# Designing a minibinder against a Devosia DUF3572 protein

A lone arginine stands out on the helical surface considered here, the only positively charged residue in a mostly nonpolar patch. The target is a DUF3572 domain-containing protein from Devosia, possibly just one domain of it, and the binder is an 89-residue miniprotein. All structures and outcomes below come from a structural model and, though plausible, have not been checked by experiment.

Target sequence: MTFTSRFPEDEKKQKSTSHKQFAEAALGYLAAAPDELARFMAAAGYDPDQLRSAIDSNELDLALMDYFATNEPALLAMCSNMKLDVESFMAAWRRLNGAL

Starting binder sequence: SRREELKKVAEEMYNEIKEKLKEKGVKDYELELKEDEDNFYLYVRVGDKELKLRGSVKGGSLALSILYFVLSYFEALDMIDAYVKKASQ

Here is the predicted structure of the unmutated complex.
Amino acid sequence: MTFTSRFPEDEKKQKSTSHKQFAEAALGYLAAAPDELARFMAAAGYDPDQLRSAIDSNELDLALMDYFATNEPALLAMCSNMKLDVESFMAAWRRLNGAL
Amino acid sequence: SRREELKKVAEEMYNEIKEKLKEKGVKDYELELKEDEDNFYLYVRVGDKELKLRGSVKGGSLALSILYFVLSYFEALDMIDAYVKKASQ
Repeated sequence: MTFTSRFPEDEKKQKSTSHKQFAEAALGYLAAAPDELARFMAAAGYDPDQLRSAIDSNELDLALMDYFATNEPALLAMCSNMKLDVESFMAAWRRLNGAL
Repeated sequence: SRREELKKVAEEMYNEIKEKLKEKGVKDYELELKEDEDNFYLYVRVGDKELKLRGSVKGGSLALSILYFVLSYFEALDMIDAYVKKASQ
């Protein structure tokens, strides 16, 4: 999907991948926050080689979403830094875990 | 700038590794940070293990370049800890 605008073709891709944009921002945030990156890696079970291999994977995207959704202080810091709307992030996470 | 941000990360990682080596009393090591027009290079050797990192100044995502530097820093800390553990056996 490439669609974030008012047109349906833009919207279709976003519905199936809307969490991907949040996960990418989260990873960008972690790159600049080594202490938080280490905490994420410990919680999700990644060592450095595993994280390198997981770049661009759906599994990593989901792990990033879960980490921030379940760690409010980190979520607030990441959203503030990356200029993301917290409620939009949580809505995307809920779609992954509850509403399907 | 991209170069300034990469340099800050590279120097911070270099200094943290150097401080860890001093803290643990490790003497059998080499540590070097270099740069040229296109890249930063971090070299770490602790005992028989070595790590080489090249961080591109001109290509690719800045966030990924920084991430790879930080991941190599974590690997360097693991090398130091492993060396110290082995020396204590």

The binder meets the site with its second helix. Its L64, I66, L67, V70, L71 and F74 lie against a patch formed by the target's L27, A31, P34, L37, A38, M41, P48, L51 and I55. The arginine, target R52, touches binder Y68, L71 and E75, with target D49 nearby.

Every change is to the binder. Each variant is made from, and compared with, the best design so far, called the incumbent.

## L71S

What happens when L71, on the second helix, becomes serine?

Prediction: L71S is predicted to weaken binding greatly. Leucine nestles among target M41, P48, L51 and R52, whereas the serine variant cannot be placed reliably on the target. A small polar side chain probably leaves this hollow unfilled. The starting design remains the incumbent.

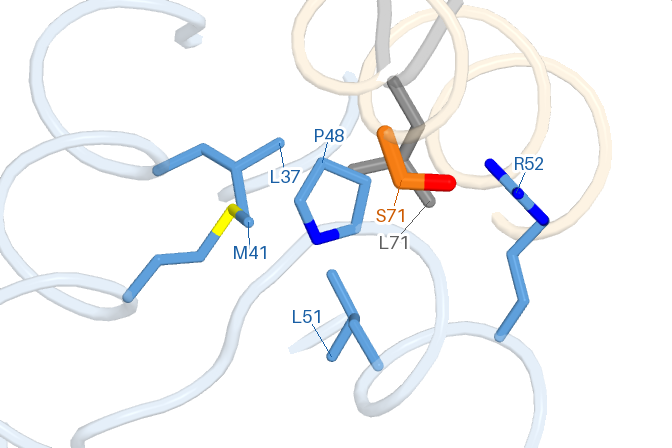
L71S, with the old side chain in gray, the new one in orange, and target L37, M41, P48, L51 and R52 in blue. Here and below, any dashes link polar atoms that lie close in one sampled model; the text goes by what most predictions agree on, which may be fewer bonds.

## L67F

How does phenylalanine fare in place of L67, one helical turn earlier?

Prediction: The change is predicted to impair binding severely and is dropped. Leucine rests against target L27, A31 and L37; with phenylalanine, the model finds no dependable arrangement. Both are hydrophobic, so the ring's bulk or shape is the likely difficulty.

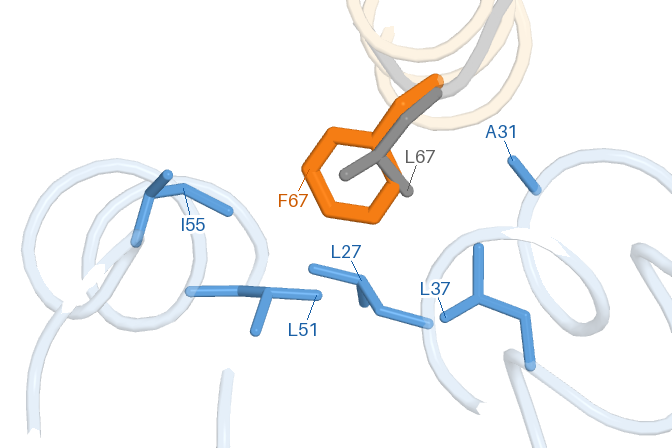
L67F, laid onto the earlier design's pose, with target L27, A31, L37, L51 and I55.

## E75L

What follows from exchanging E75, further along the helix, for leucine?

Prediction: Binding is predicted to weaken sharply, so E75 stays. Glutamate touches target P48 and forms a salt bridge with R52, although it lies near the like charge of D49. The leucine variant has no trustworthy pose. Leucine removes any repulsion, but plausibly leaves these charged target residues short of a polar partner.

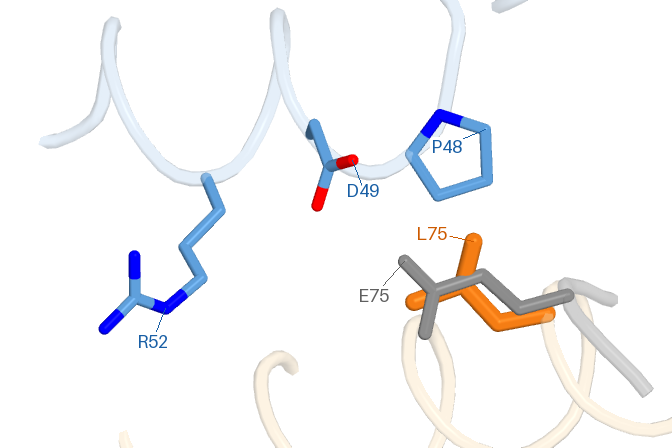
E75L beside target P48, D49 and R52.

## L64Q/L71R

What is the effect of glutamine at 64 together with arginine at 71?

Prediction: Together they are predicted to impair binding heavily, and neither is kept. L64 normally leans on target I55, and L71 fills the hollow beside M41 and L51. The variant's placement is uncertain. Arginine would bring positive charge into a nonpolar spot next to target R52, but either change could be responsible.

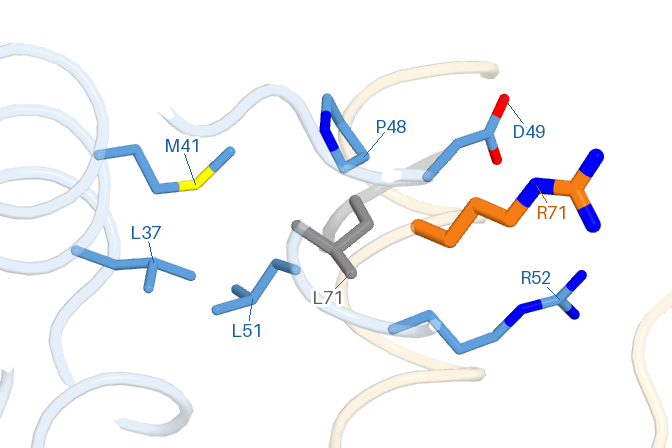
L71R with target L37, M41, P48, D49, L51 and R52.

## L71A

What does alanine do at position 71?

Prediction: L71A is predicted to weaken binding by a wide margin and is discarded. No convincing complex replaces the one in which leucine reaches target M41, P48, L51 and R52. Alanine is nonpolar and favors helices, so the loss suggests that side-chain volume matters here.

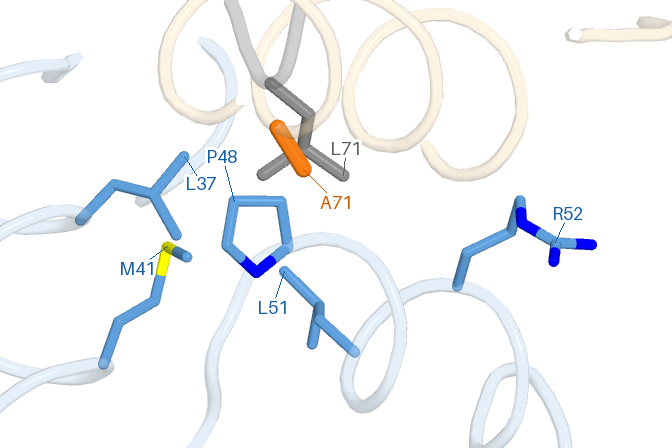
L71A facing target L37, M41, P48, L51 and R52.

## F74I

How does the design respond to isoleucine in place of F74?

Prediction: The change is predicted to impair binding, plainly though less drastically than the preceding ones. Phenylalanine covers target L37, A38 and M41, while the isoleucine variant has no settled position. A shorter, branched side chain may not span the same surface. F74 is retained.

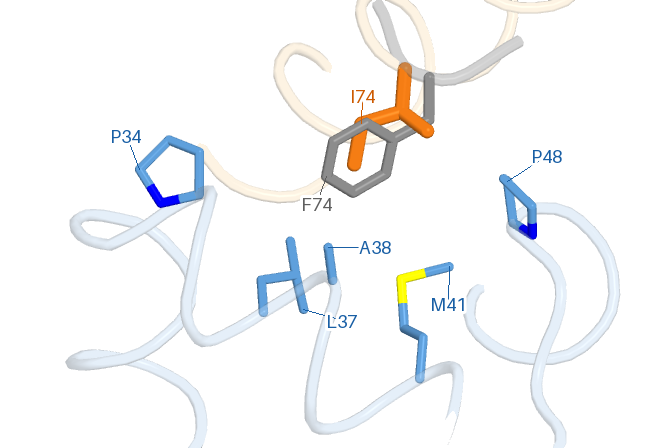
F74I with target P34, L37, A38, M41 and P48.

## M13R

What happens when M13, on the first helix, becomes arginine?

Prediction: M13R is predicted to strengthen binding, and the variant becomes the incumbent. Methionine has no consistent contact with the target, and arginine only grazes target P34. A long, charged side chain may suit the watery rim of the interface, but so slight a contact does not explain the gain.

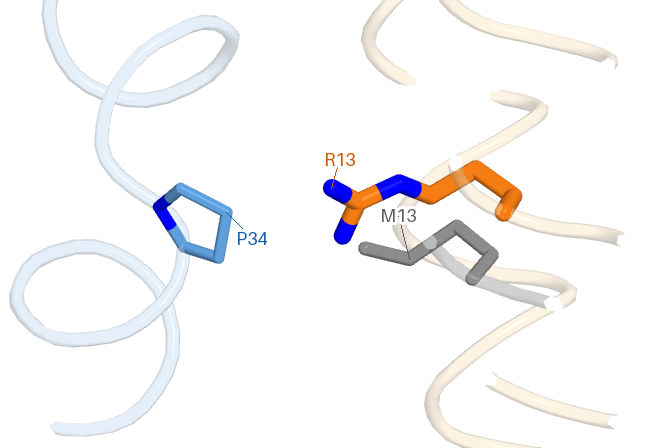
M13R near target P34.

## S72D

What comes of replacing S72, on the second helix, with aspartate?

Prediction: This change is predicted to improve binding and is carried forward with M13R. In the incumbent, serine hydrogen-bonds to target R52; aspartate turns that into a salt bridge. Binder Y68 also gains contact with target I55. Pairing opposite charges probably accounts for the benefit, perhaps helped by the extra packing.

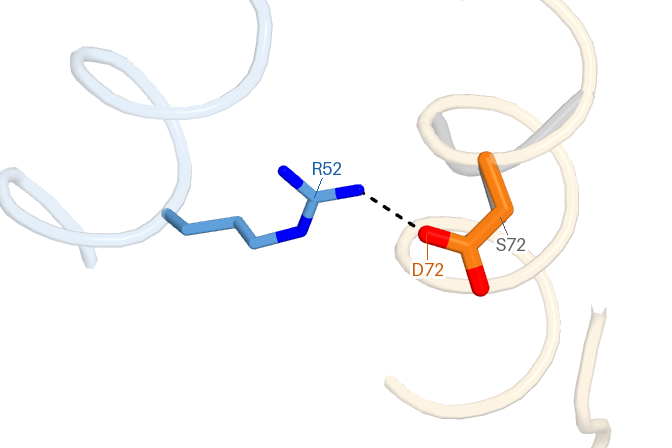
S72D next to target R52.

## D72S/F74Y

What if position 72 returns to serine while F74 becomes tyrosine?

Prediction: The pair is predicted to weaken binding markedly, leaving the incumbent in place. Before the changes, D72 pairs with target R52 and F74 lies across P34, L37, A38 and M41. Afterwards, no reliable pose emerges. Earlier designs tolerate serine at 72, which casts suspicion on tyrosine's hydroxyl meeting a nonpolar surface, but tyrosine is not tested alone.

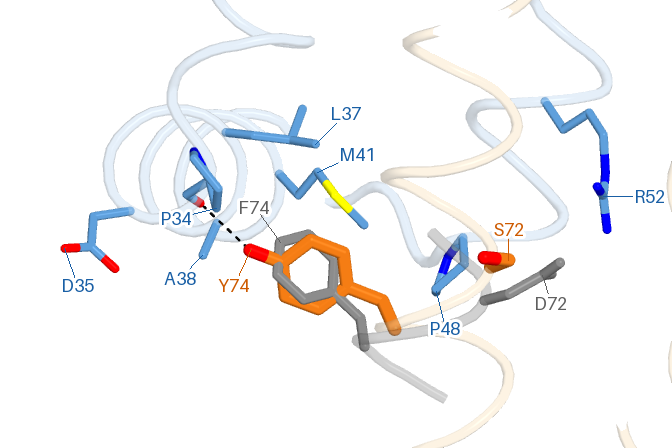
D72S/F74Y with target P34, D35, L37, A38, M41, P48 and R52.

## L71F

How does phenylalanine perform at position 71?

Prediction: A large loss is expected: L71F is predicted to impair binding and is set aside. Leucine's seat among target M41, P48, L51 and R52 gives way to an uncertain docking. As smaller residues also fare poorly, the hollow seems to need a particular size and shape.

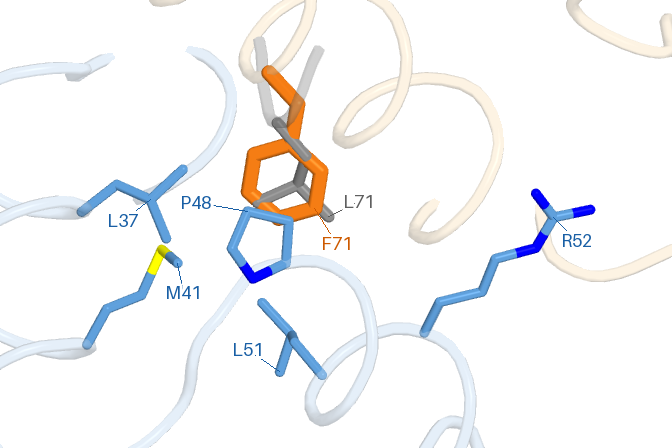
L71F among target L37, M41, P48, L51 and R52.

## L64P/F74W

What results from proline at 64 combined with tryptophan at 74?

Prediction: Binding is predicted to weaken drastically, and both changes are dropped. The incumbent's L64 touches target I55 and its F74 covers P34, L37, A38 and M41, but the variant cannot be positioned with confidence. Proline can disturb a helix and tryptophan may be too large; their effects cannot be separated.

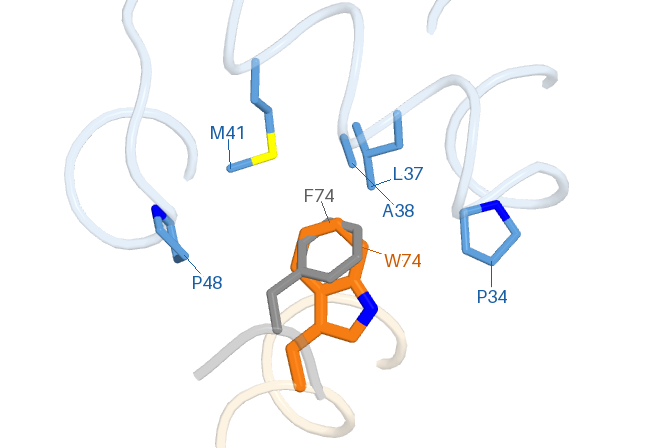
F74W against target P34, L37, A38, M41 and P48.

## K7R

What does arginine do in place of K7, on the first helix?

Prediction: K7R is predicted to leave binding essentially unchanged. Neither side chain keeps up contact with the target, and both are positively charged, which fits a neutral result. The incumbent keeps K7.

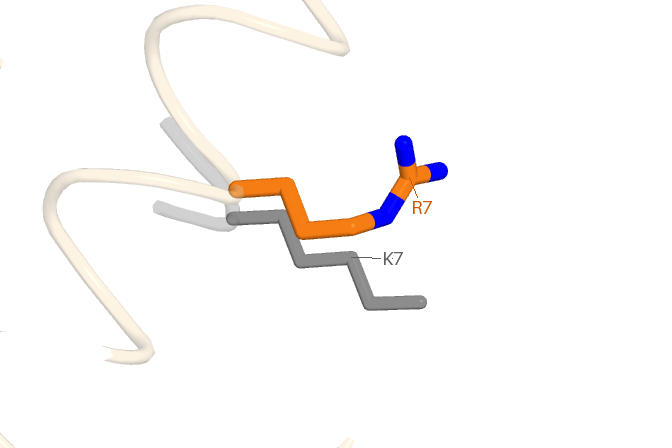
K7R, with no target residue close enough to be drawn.

## K7R/G55L

What happens when K7R is joined by leucine in place of binder G55, on the third strand?

Prediction: The combination is predicted to strengthen binding, so the incumbent now carries K7R/M13R/G55L/S72D. Neither position has lasting contact with the target before or after, so contacts do not explain the gain. Since K7R alone makes little difference, G55L is the likely contributor. Replacing a flexible glycine may steady the strand and the fold that supports the binding helix.

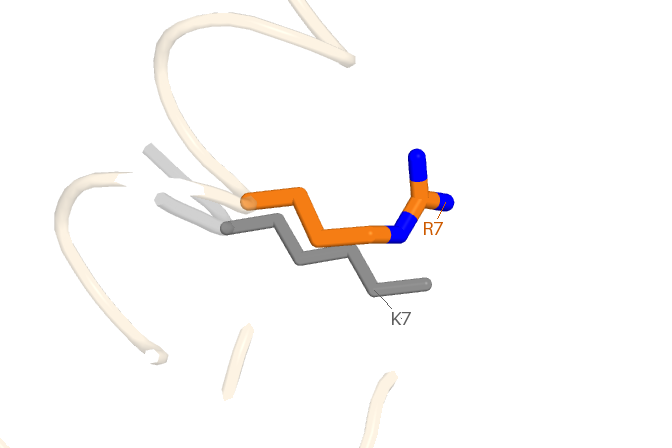
K7R in the K7R/G55L variant, with no target residue near enough to be shown.

## L71M

How does methionine compare with leucine at position 71?

Prediction: L71M is predicted to weaken binding substantially and is not adopted. Methionine keeps leucine's contacts with target M41, P48, L51 and R52 and also reaches L37, so no lost contact explains the result. Leucine's compact, branched shape may fit more snugly than a long, flexible chain.

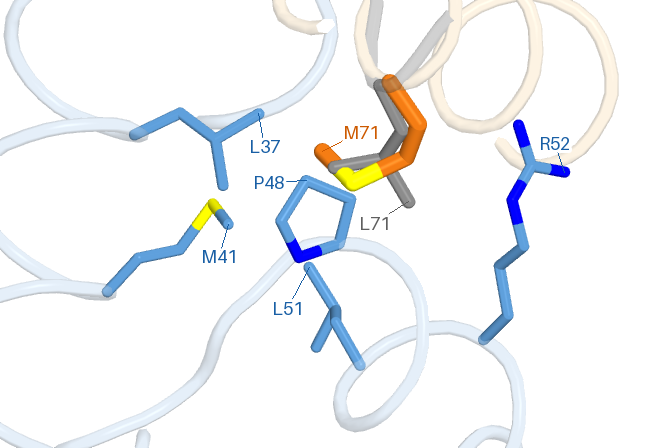
L71M with target L37, M41, P48, L51 and R52.

## V70Q/D72F

What is the effect of glutamine at 70 and phenylalanine at 72, both on the second helix?

Prediction: These changes are predicted to impair binding strongly, and the incumbent stands. Glutamine still touches target P34 and L37, as valine does, but puts a polar group on a nonpolar surface. Phenylalanine gives up aspartate's salt bridge with R52 and finds no stable contact of its own. Binder F74 also loses touch with target A38. Both changes may contribute.

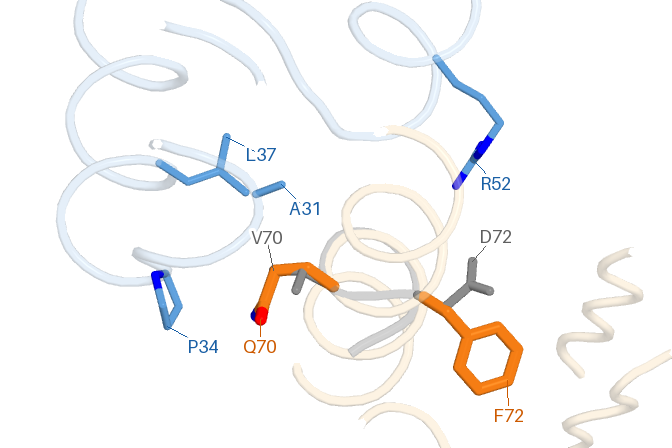
V70Q/D72F with target A31, P34, L37 and R52.

## L67F in the current incumbent

How does L67F behave alongside K7R/M13R/G55L/S72D?

Prediction: Once again it is predicted to weaken binding greatly, and L67 stays. This time the model places the ring against target L27, A31 and L37, leucine's partners, as well as L51 and I55. Touching more residues need not mean fitting better, and the ring may crowd the interface.

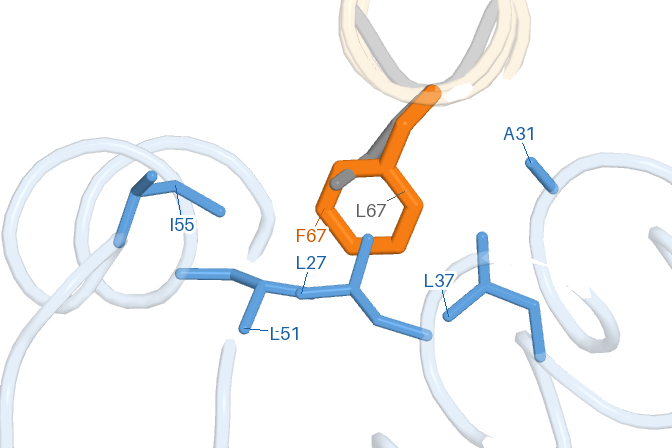
L67F with target L27, A31, L37, L51 and I55.

## E75Q

What happens when E75 becomes glutamine?

Prediction: Binding is predicted to stay about the same, and the incumbent keeps E75. Glutamine still touches target P48, and it replaces the R52 salt bridge and the like-charge approach to D49 with hydrogen bonds to both. These effects plausibly cancel. Set beside E75L, this suggests that polarity matters more here than charge.

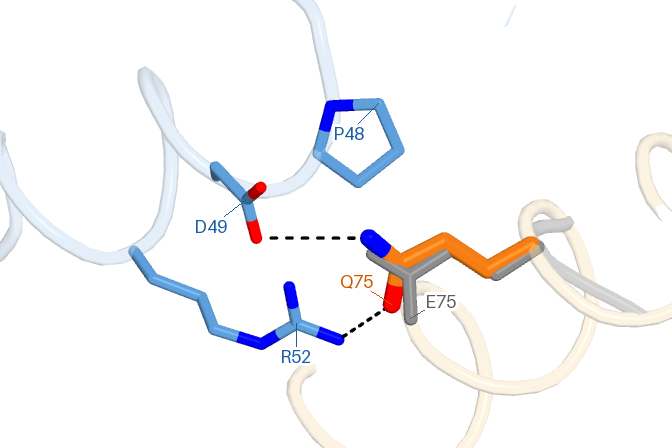
E75Q beside target P48, D49 and R52.

## What the target wants from a binder

The best design overall is K7R/M13R/G55L/S72D. Its modelled interface is confident, and it is predicted to bind far more strongly than the starting design.

Final binder sequence: SRREELRKVAEERYNEIKEKLKEKGVKDYELELKEDEDNFYLYVRVGDKELKLRLSVKGGSLALSILYFVLDYFEALDMIDAYVKKASQ

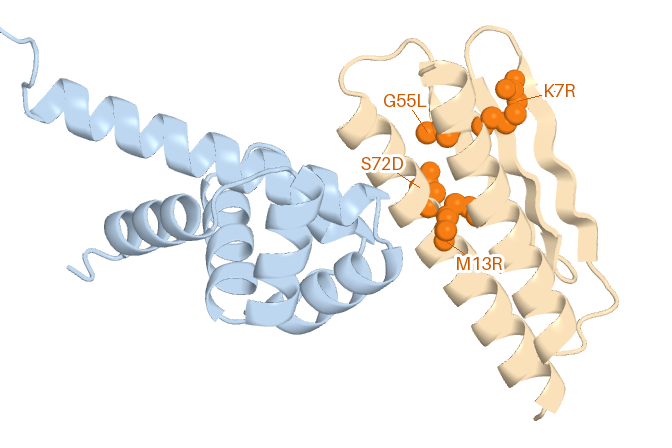
The whole final complex, with the target in pale blue, the binder in pale orange and the side chains that differ from the start as orange spheres.

The predictions favor a helix with a closely fitted hydrophobic face. Binder L67 suits the surface at target L27, A31 and L37, and L71 suits the hollow formed by M41, P48, L51 and R52. Binder F74 is preferred over isoleucine for covering target P34, L37, A38 and M41. Binder L64, I66, Y68 and V70 complete the face, although none is changed on its own.

Beside that face, the predictions favor polar partners for target R52: aspartate at binder position 72, and glutamate or glutamine at 75. Away from the main contacts, they favor arginine at 13 and probably leucine at 55, for less certain reasons.

They disfavor phenylalanine at 67, leucine at 75 and every replacement tried at 71, whether smaller, bulkier or more flexible. Tyrosine or tryptophan at 74, glutamine or proline at 64, glutamine at 70, arginine at 71 and phenylalanine at 72 also warrant caution, though each appears only alongside another change.